User: The target is a DUF732 domain-containing protein from Nocardia: MVSAPSATAVTVSRFISCVTTEAPGTTAHPENSGLGPASQTTCGEFRKLDIEGEKSLMDRILAENPGSKFDGSPNVALGTAKLVCLSKSEADKPVAVAIGMVTE

The starting antibody Fv, numbered sequentially along each chain, is: VH: EVQLVESGAEVVKPGASVKMSCKASGYTFTDYEIHWIKQTPGQGLEWIGAIDPGTGTTSYTQKFKVKATLTSDKSSSTAYMQLSSLTSEDSAVYFCARLDTYVGLVFDYWGQGTSVTVSS VL: DIVMTQSPASLTVSLGQRATISCRASKSVKVVKFNYMHWYQQRPGQPPKLLIYLASKLASGVPARFNGSGSGTDFTLNIHPVEEEDAATYYCQHSLQDPLTFGSGTKLEIK

Model: The structures and binding effects that follow are computed predictions, presumably fair guesses, and none is measured.

User: Is binding impaired by heavy T101I?

Model: Not at all; it's predicted to be enhanced. In CDR-H3, heavy T101 only grazes target N75, L78, G79 and K82, whereas isoleucine settles against target L78. A larger, nonpolar side chain probably suits this hydrophobic spot on the target helix. This mutant becomes the parent.

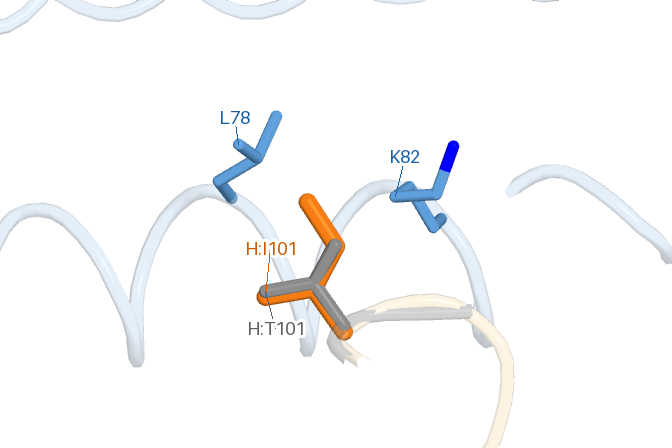
Heavy T101I near target L78 and K82, with the old binder laid onto the new pose, the old side chain gray, the new one orange and target residues blue. Dashes in these pictures mark polar contacts in a single prediction; the discussion ignores those that don't recur across predictions.

User: Is light L96V a neutral change as far as binding goes?

Model: Yes, it's predicted to be neutral. Leucine and valine at this CDR-L3 position both just brush target V76, so shortening the side chain seems to give up little. The parent keeps its leucine.

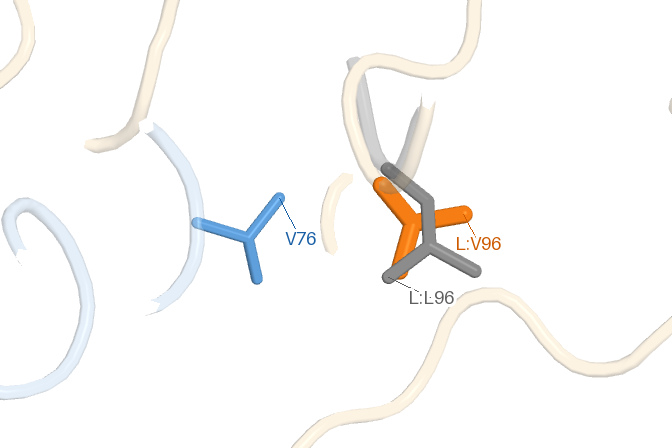
Light L96V beside target V76.

User: Thinking about light F34K + light L54R for the binder. Worth it?

Model: Probably not; binding is predicted to fall sharply. In the parent, light F34 in CDR-L1 rests against target L83 and V84, and light L54 in CDR-L2 also meets target L83. The mutant cannot be placed reliably, so its contacts are unknown. Positive charges likely make poor partners for this nonpolar patch, though neither substitution is tested alone. Both are dropped.

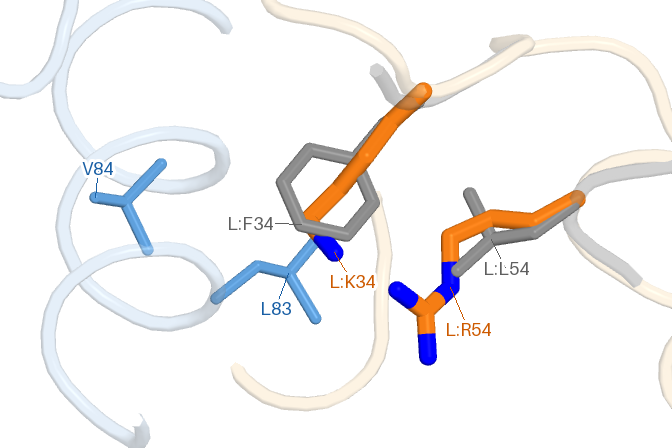
Light F34K + light L54R laid onto the parent's pose, with target L83 and V84.

User: After heavy E33S + heavy I101L + light V31L, does the binder bind the target more or less avidly?

Model: Far less avidly, by the prediction. In CDR-H1, heavy S33 loses the glutamate's hydrogen bond to target N75, perhaps because it is too short. Heavy L101 only skims target L78, where isoleucine sits snugly. In CDR-L1, light L31 keeps target F70 but trades target T80 for K69. The pose shifts, light V32 leaves target T80, and light Y36 loses its hydrogen bond to that residue's backbone. The blame can't be divided, and the parent stands.

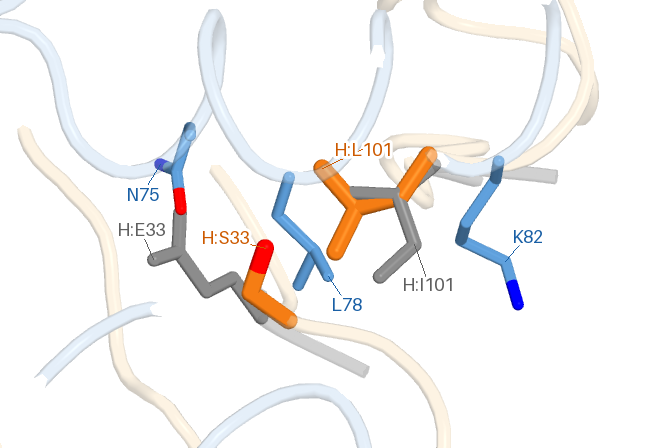
Heavy I101L + heavy E33S with target N75, L78 and K82.

User: Does heavy E33Q + heavy L99F impair binding?

Model: No, modelled binding improves. Heavy Q33 keeps the hydrogen bond to target N75, so that bond apparently needs no charge. In CDR-H3, heavy F99 lies against the same asparagine, which leucine hardly reaches. Heavy L105 also gains target G79, while heavy D31 loses its backbone hydrogen bond to target K55 and light V32 loses target T80. A closer fit around target N75 may outweigh those losses, but the credit belongs to the pair. This is the new parent.

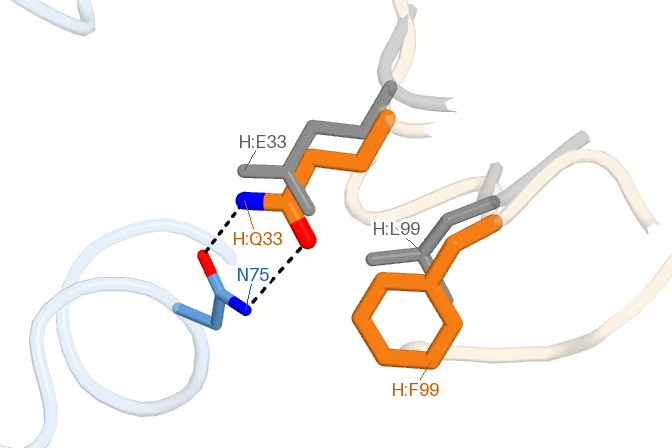
Heavy E33Q + heavy L99F around target N75.

User: Is heavy D100N + light V32L + light A55G neutral for binding?

Model: No, it's predicted to be beneficial. In CDR-L1, light V32 touches target V84 and I99, while leucine keeps only the latter. Heavy 100 in CDR-H3 and light 55 in CDR-L2 have no lasting contact with the target before or after. Elsewhere, heavy T30 gains a backbone hydrogen bond to target K55, and light V31 leaves target T80. These contacts don't clearly explain the gain. All three substitutions pass into the parent.

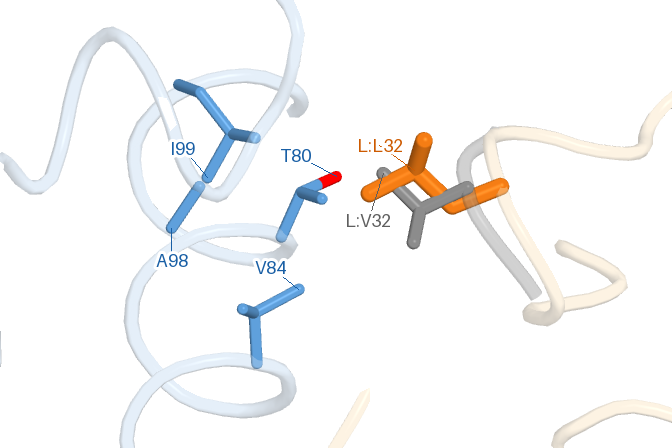
Light V32L with target T80, V84, A98 and I99.

User: Would heavy D31E + light F34L + light Y36S be worth making?

Model: Probably not; a large drop in binding is expected. In CDR-H1, heavy E31 loses the aspartate's contact with target I51. Light L34 still meets target L83 and V84, but no longer T80. Also in CDR-L1, light S36 gives up the tyrosine's hydrogen bonds to the side chain and backbone of target T80, along with its contact with target L83. The pose shifts, and heavy T30 and D52 let go of target K55. Shrinking the light-chain aromatics plausibly loosens the grip on the helix. The parent is unchanged.

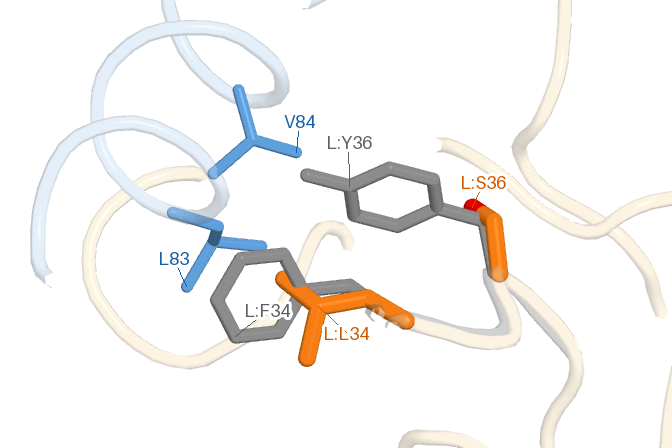
Light F34L + light Y36S near target L83 and V84, with the old binder laid onto the new pose.

User: With heavy D52A + light L32F + light L54P, is the target bound more or less avidly?

Model: Much less avidly, as modelled. Alanine removes the salt bridge from heavy D52, in CDR-H2, to target K55. Light F32 leans on target V84 instead of I99, and light P54 loses target L83, as does light Y36. Light V31 picks up target V76, but that seems too little to replace a charge pair and the cover over a hydrophobic residue. None of these is kept.

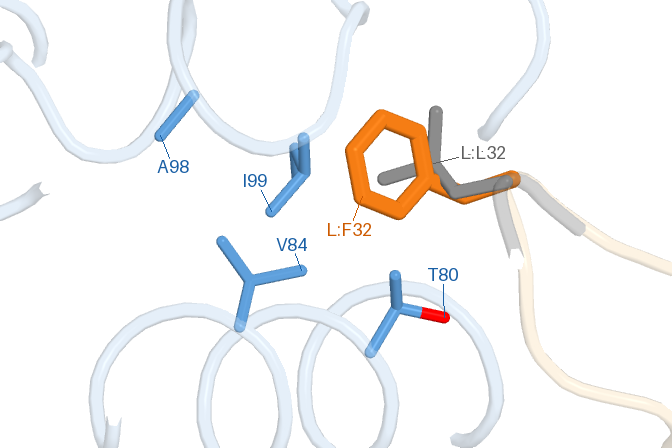
Light L32F with target T80, V84, A98 and I99.

User: Is binding impaired by heavy F99Y + heavy L105V + light L54Y?

Model: Yes, severely, in the prediction. Heavy Y99 still meets target N75, and light Y54 still meets target L83. In CDR-H3, however, heavy L105 spans target N75, V76 and G79, while valine reaches only the asparagine. Heavy T30 loses target K55, heavy Y102 loses target L78, and light Y36 trades target L83 for V76, though light L96 gains a backbone hydrogen bond to target S73. The shorter valine or the bulkier tyrosines could be responsible. The parent stays.

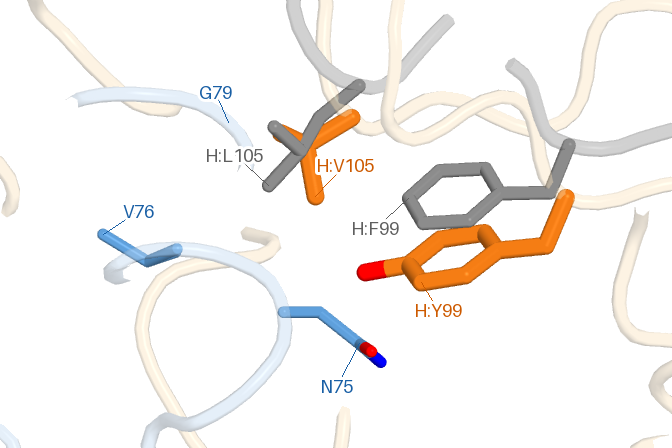
Heavy L105V + heavy F99Y with target N75, V76 and G79.

User: Is heavy Y102L a neutral change for binding?

Model: No, it's computed to be detrimental. This CDR-H3 tyrosine stretches across target I51, L78 and K82, and leucine holds the other contacts but loses target L78. As a lone substitution, it suggests that being hydrophobic isn't enough here and that the ring's reach matters. The parent keeps tyrosine.

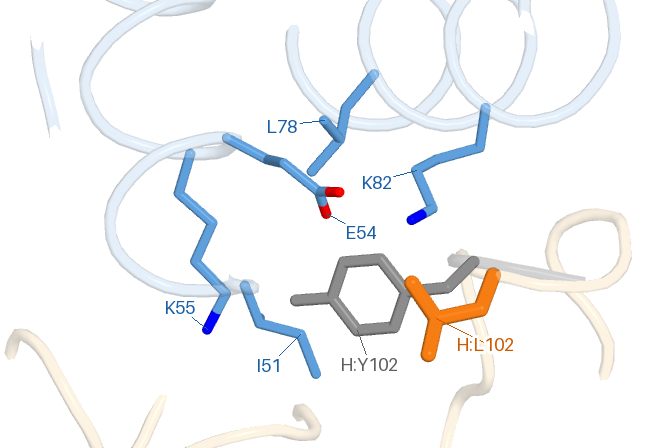
Heavy Y102L among target I51, E54, K55, L78 and K82.

User: Thinking about heavy L105K. Worth it?

Model: Probably not; predicted binding falls steeply. The leucine lies along target N75, V76 and G79, where the glycine lets a side chain come close to the helix. With lysine, no dependable arrangement of the complex emerges. Burying a charge on that uncharged surface is a likely cost, and the leucine is retained.

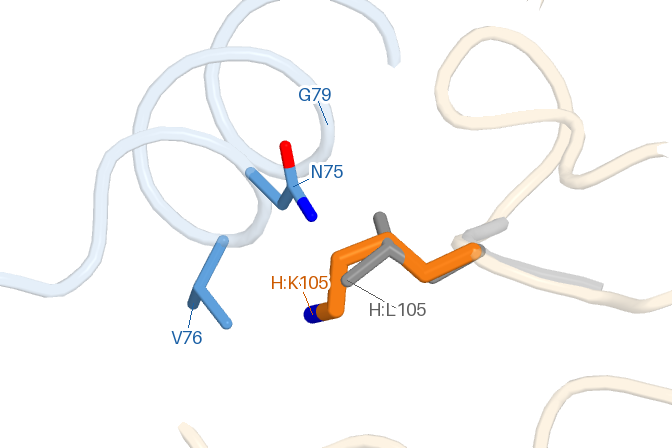
Heavy L105K laid onto the parent's pose, with target N75, V76 and G79.

User: After heavy F99L + heavy I101T, does the binder hold the target more or less avidly?

Model: Far less avidly, the prediction suggests. Both positions return to their starting residues. Heavy L99 scarcely reaches target N75, and heavy T101 exchanges target N75 and L78 for contact with target K82, including a hydrogen bond. Neighbours loosen too: heavy Y102 loses target L78, heavy L105 loses target G79, and light Y36 loses target L83. The new polar bond apparently can't replace close packing, so the parent stands.

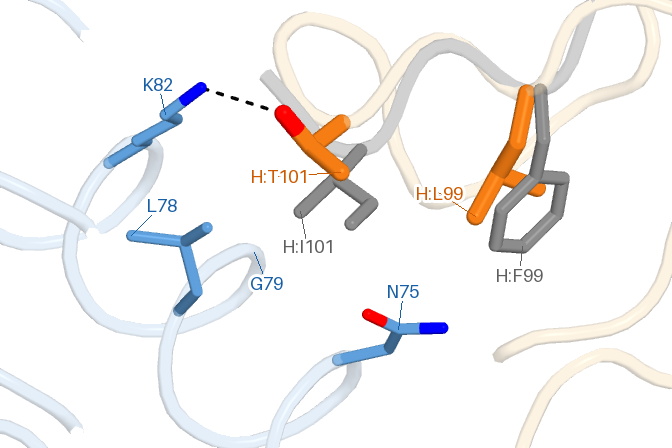
Heavy I101T + heavy F99L with target N75, L78, G79 and K82.

User: Is binding impaired by light Q97E?

Model: No, it's expected to be preserved. Neither glutamine nor glutamate at this CDR-L3 position makes persistent contact with the target, which is probably why the added charge matters little. The parent keeps glutamine.

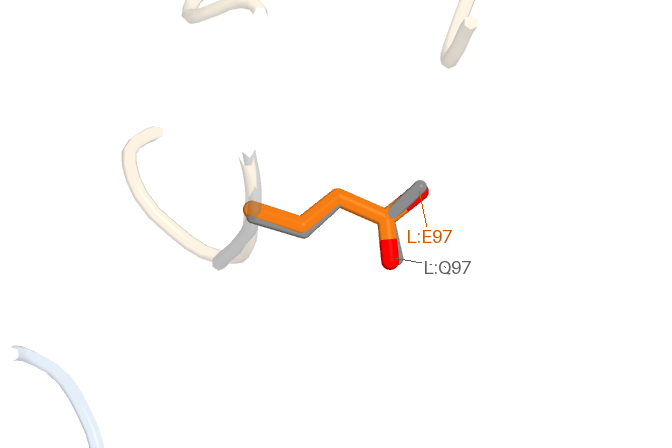
Light Q97E, with no target residue close enough to be drawn.

User: As far as binding goes, is heavy D52T + heavy F99I + heavy G104D neutral?

Model: No, it's predicted to be highly detrimental. The antibody adopts a different pose. Heavy T52 hydrogen-bonds to target T80 in place of the salt bridge to target K55, and heavy I99 loses the ring's contact with target N75. In CDR-H3, heavy G104 only brushes target L83, while aspartate forms a salt bridge with target K82. These new bonds belong to a rearranged interface and seem not to repay what is lost. The mutant is set aside.

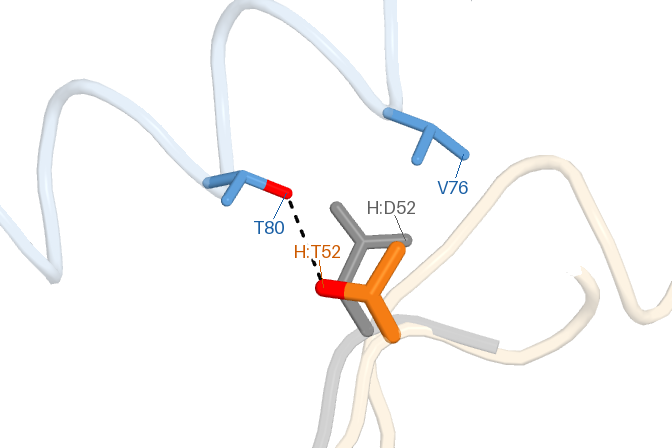
Heavy D52T near target V76 and T80, with the old binder laid onto the new pose.

User: Is heavy I101P + light L96F worth a try?

Model: Probably not; binding is predicted to fall. Heavy P101 retains target L78 but loses target N75, and heavy L105 slips off target G79. Light F96, like leucine and valine, merely grazes target V76. That makes proline the likelier cause, perhaps by constraining CDR-H3, though it isn't tested alone. The parent is unchanged.

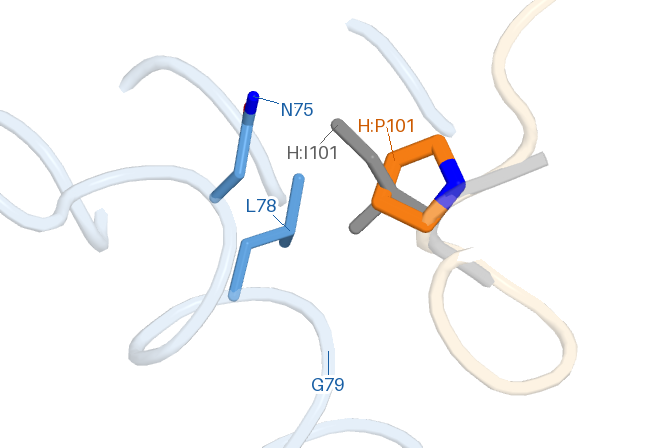
Heavy I101P with target N75, L78 and G79.

User: After heavy F99W + light F34Y, is binding more or less avid?

Model: Much less avid, as computed. Heavy W99 makes only glancing contact with target N75, where phenylalanine fits closely, and heavy Q33 loses its hydrogen bond to that residue. Light Y34 keeps target L83 and V84 but loses T80. Heavy T30 also parts from target K55, and heavy Y102 from target L78. The larger ring, the added hydroxyl or both may disturb the fit. Neither is kept.

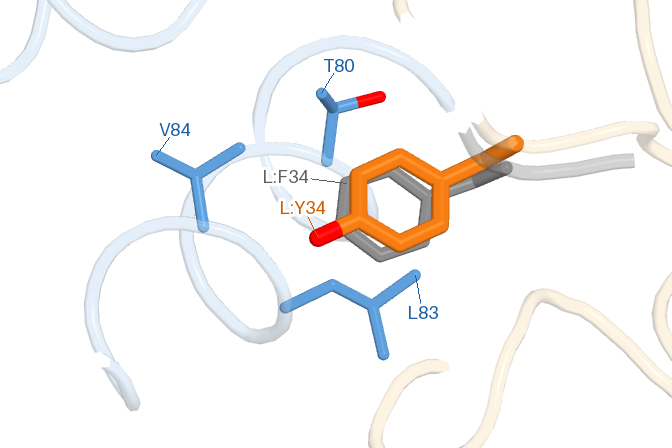
Light F34Y with target T80, L83 and V84.

User: Which design is best overall, and what does this target want from a binder?

Model: The best carries heavy E33Q + heavy L99F + heavy D100N + heavy T101I + light V32L + light A55G. It is predicted to bind far better than the start, with a confidently modelled interface: VH: EVQLVESGAEVVKPGASVKMSCKASGYTFTDYQIHWIKQTPGQGLEWIGAIDPGTGTTSYTQKFKVKATLTSDKSSSTAYMQLSSLTSEDSAVYFCARFNIYVGLVFDYWGQGTSVTVSS VL: DIVMTQSPASLTVSLGQRATISCRASKSVKVLKFNYMHWYQQRPGQPPKLLIYLGSKLASGVPARFNGSGSGTDFTLNIHPVEEEDAATYYCQHSLQDPLTFGSGTKLEIK

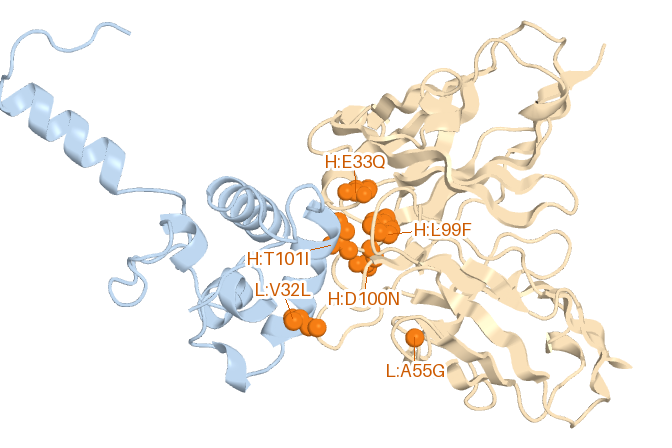
The whole final complex, with the target pale blue, the binder pale orange and side chains that differ from the start as orange spheres.

The predictions favor close, largely nonpolar packing along the target's helical surface from N75 to V84. CDR-H3 supplies much of it: phenylalanine at heavy 99 against target N75, isoleucine at heavy 101 against target N75 and L78, tyrosine at heavy 102 across target I51, L78 and K82, and leucine at heavy 105 over target N75, V76 and G79. Hydrophobic light F34 and L54 cover the patch around target L83, with light V31 on target F70 and light L32 on target I99.

The favored polar partners are heavy Q33 for target N75, light Y36 for target T80, and acidic heavy D52 for target K55, which also has a backbone hydrogen bond with heavy T30. Single substitutions support the choices at heavy 101, 102 and 105; the others rest on contacts and combined changes.

The predictions argue against positive charge at heavy 105 or facing target L83 and V84, against shrinking the contacting aromatics, and against assuming that a bigger ring or a new salt bridge will help. Mutants with proline at heavy 101 or light 54 also fare poorly, while the conservative changes at light 96 and 97 make little predicted difference.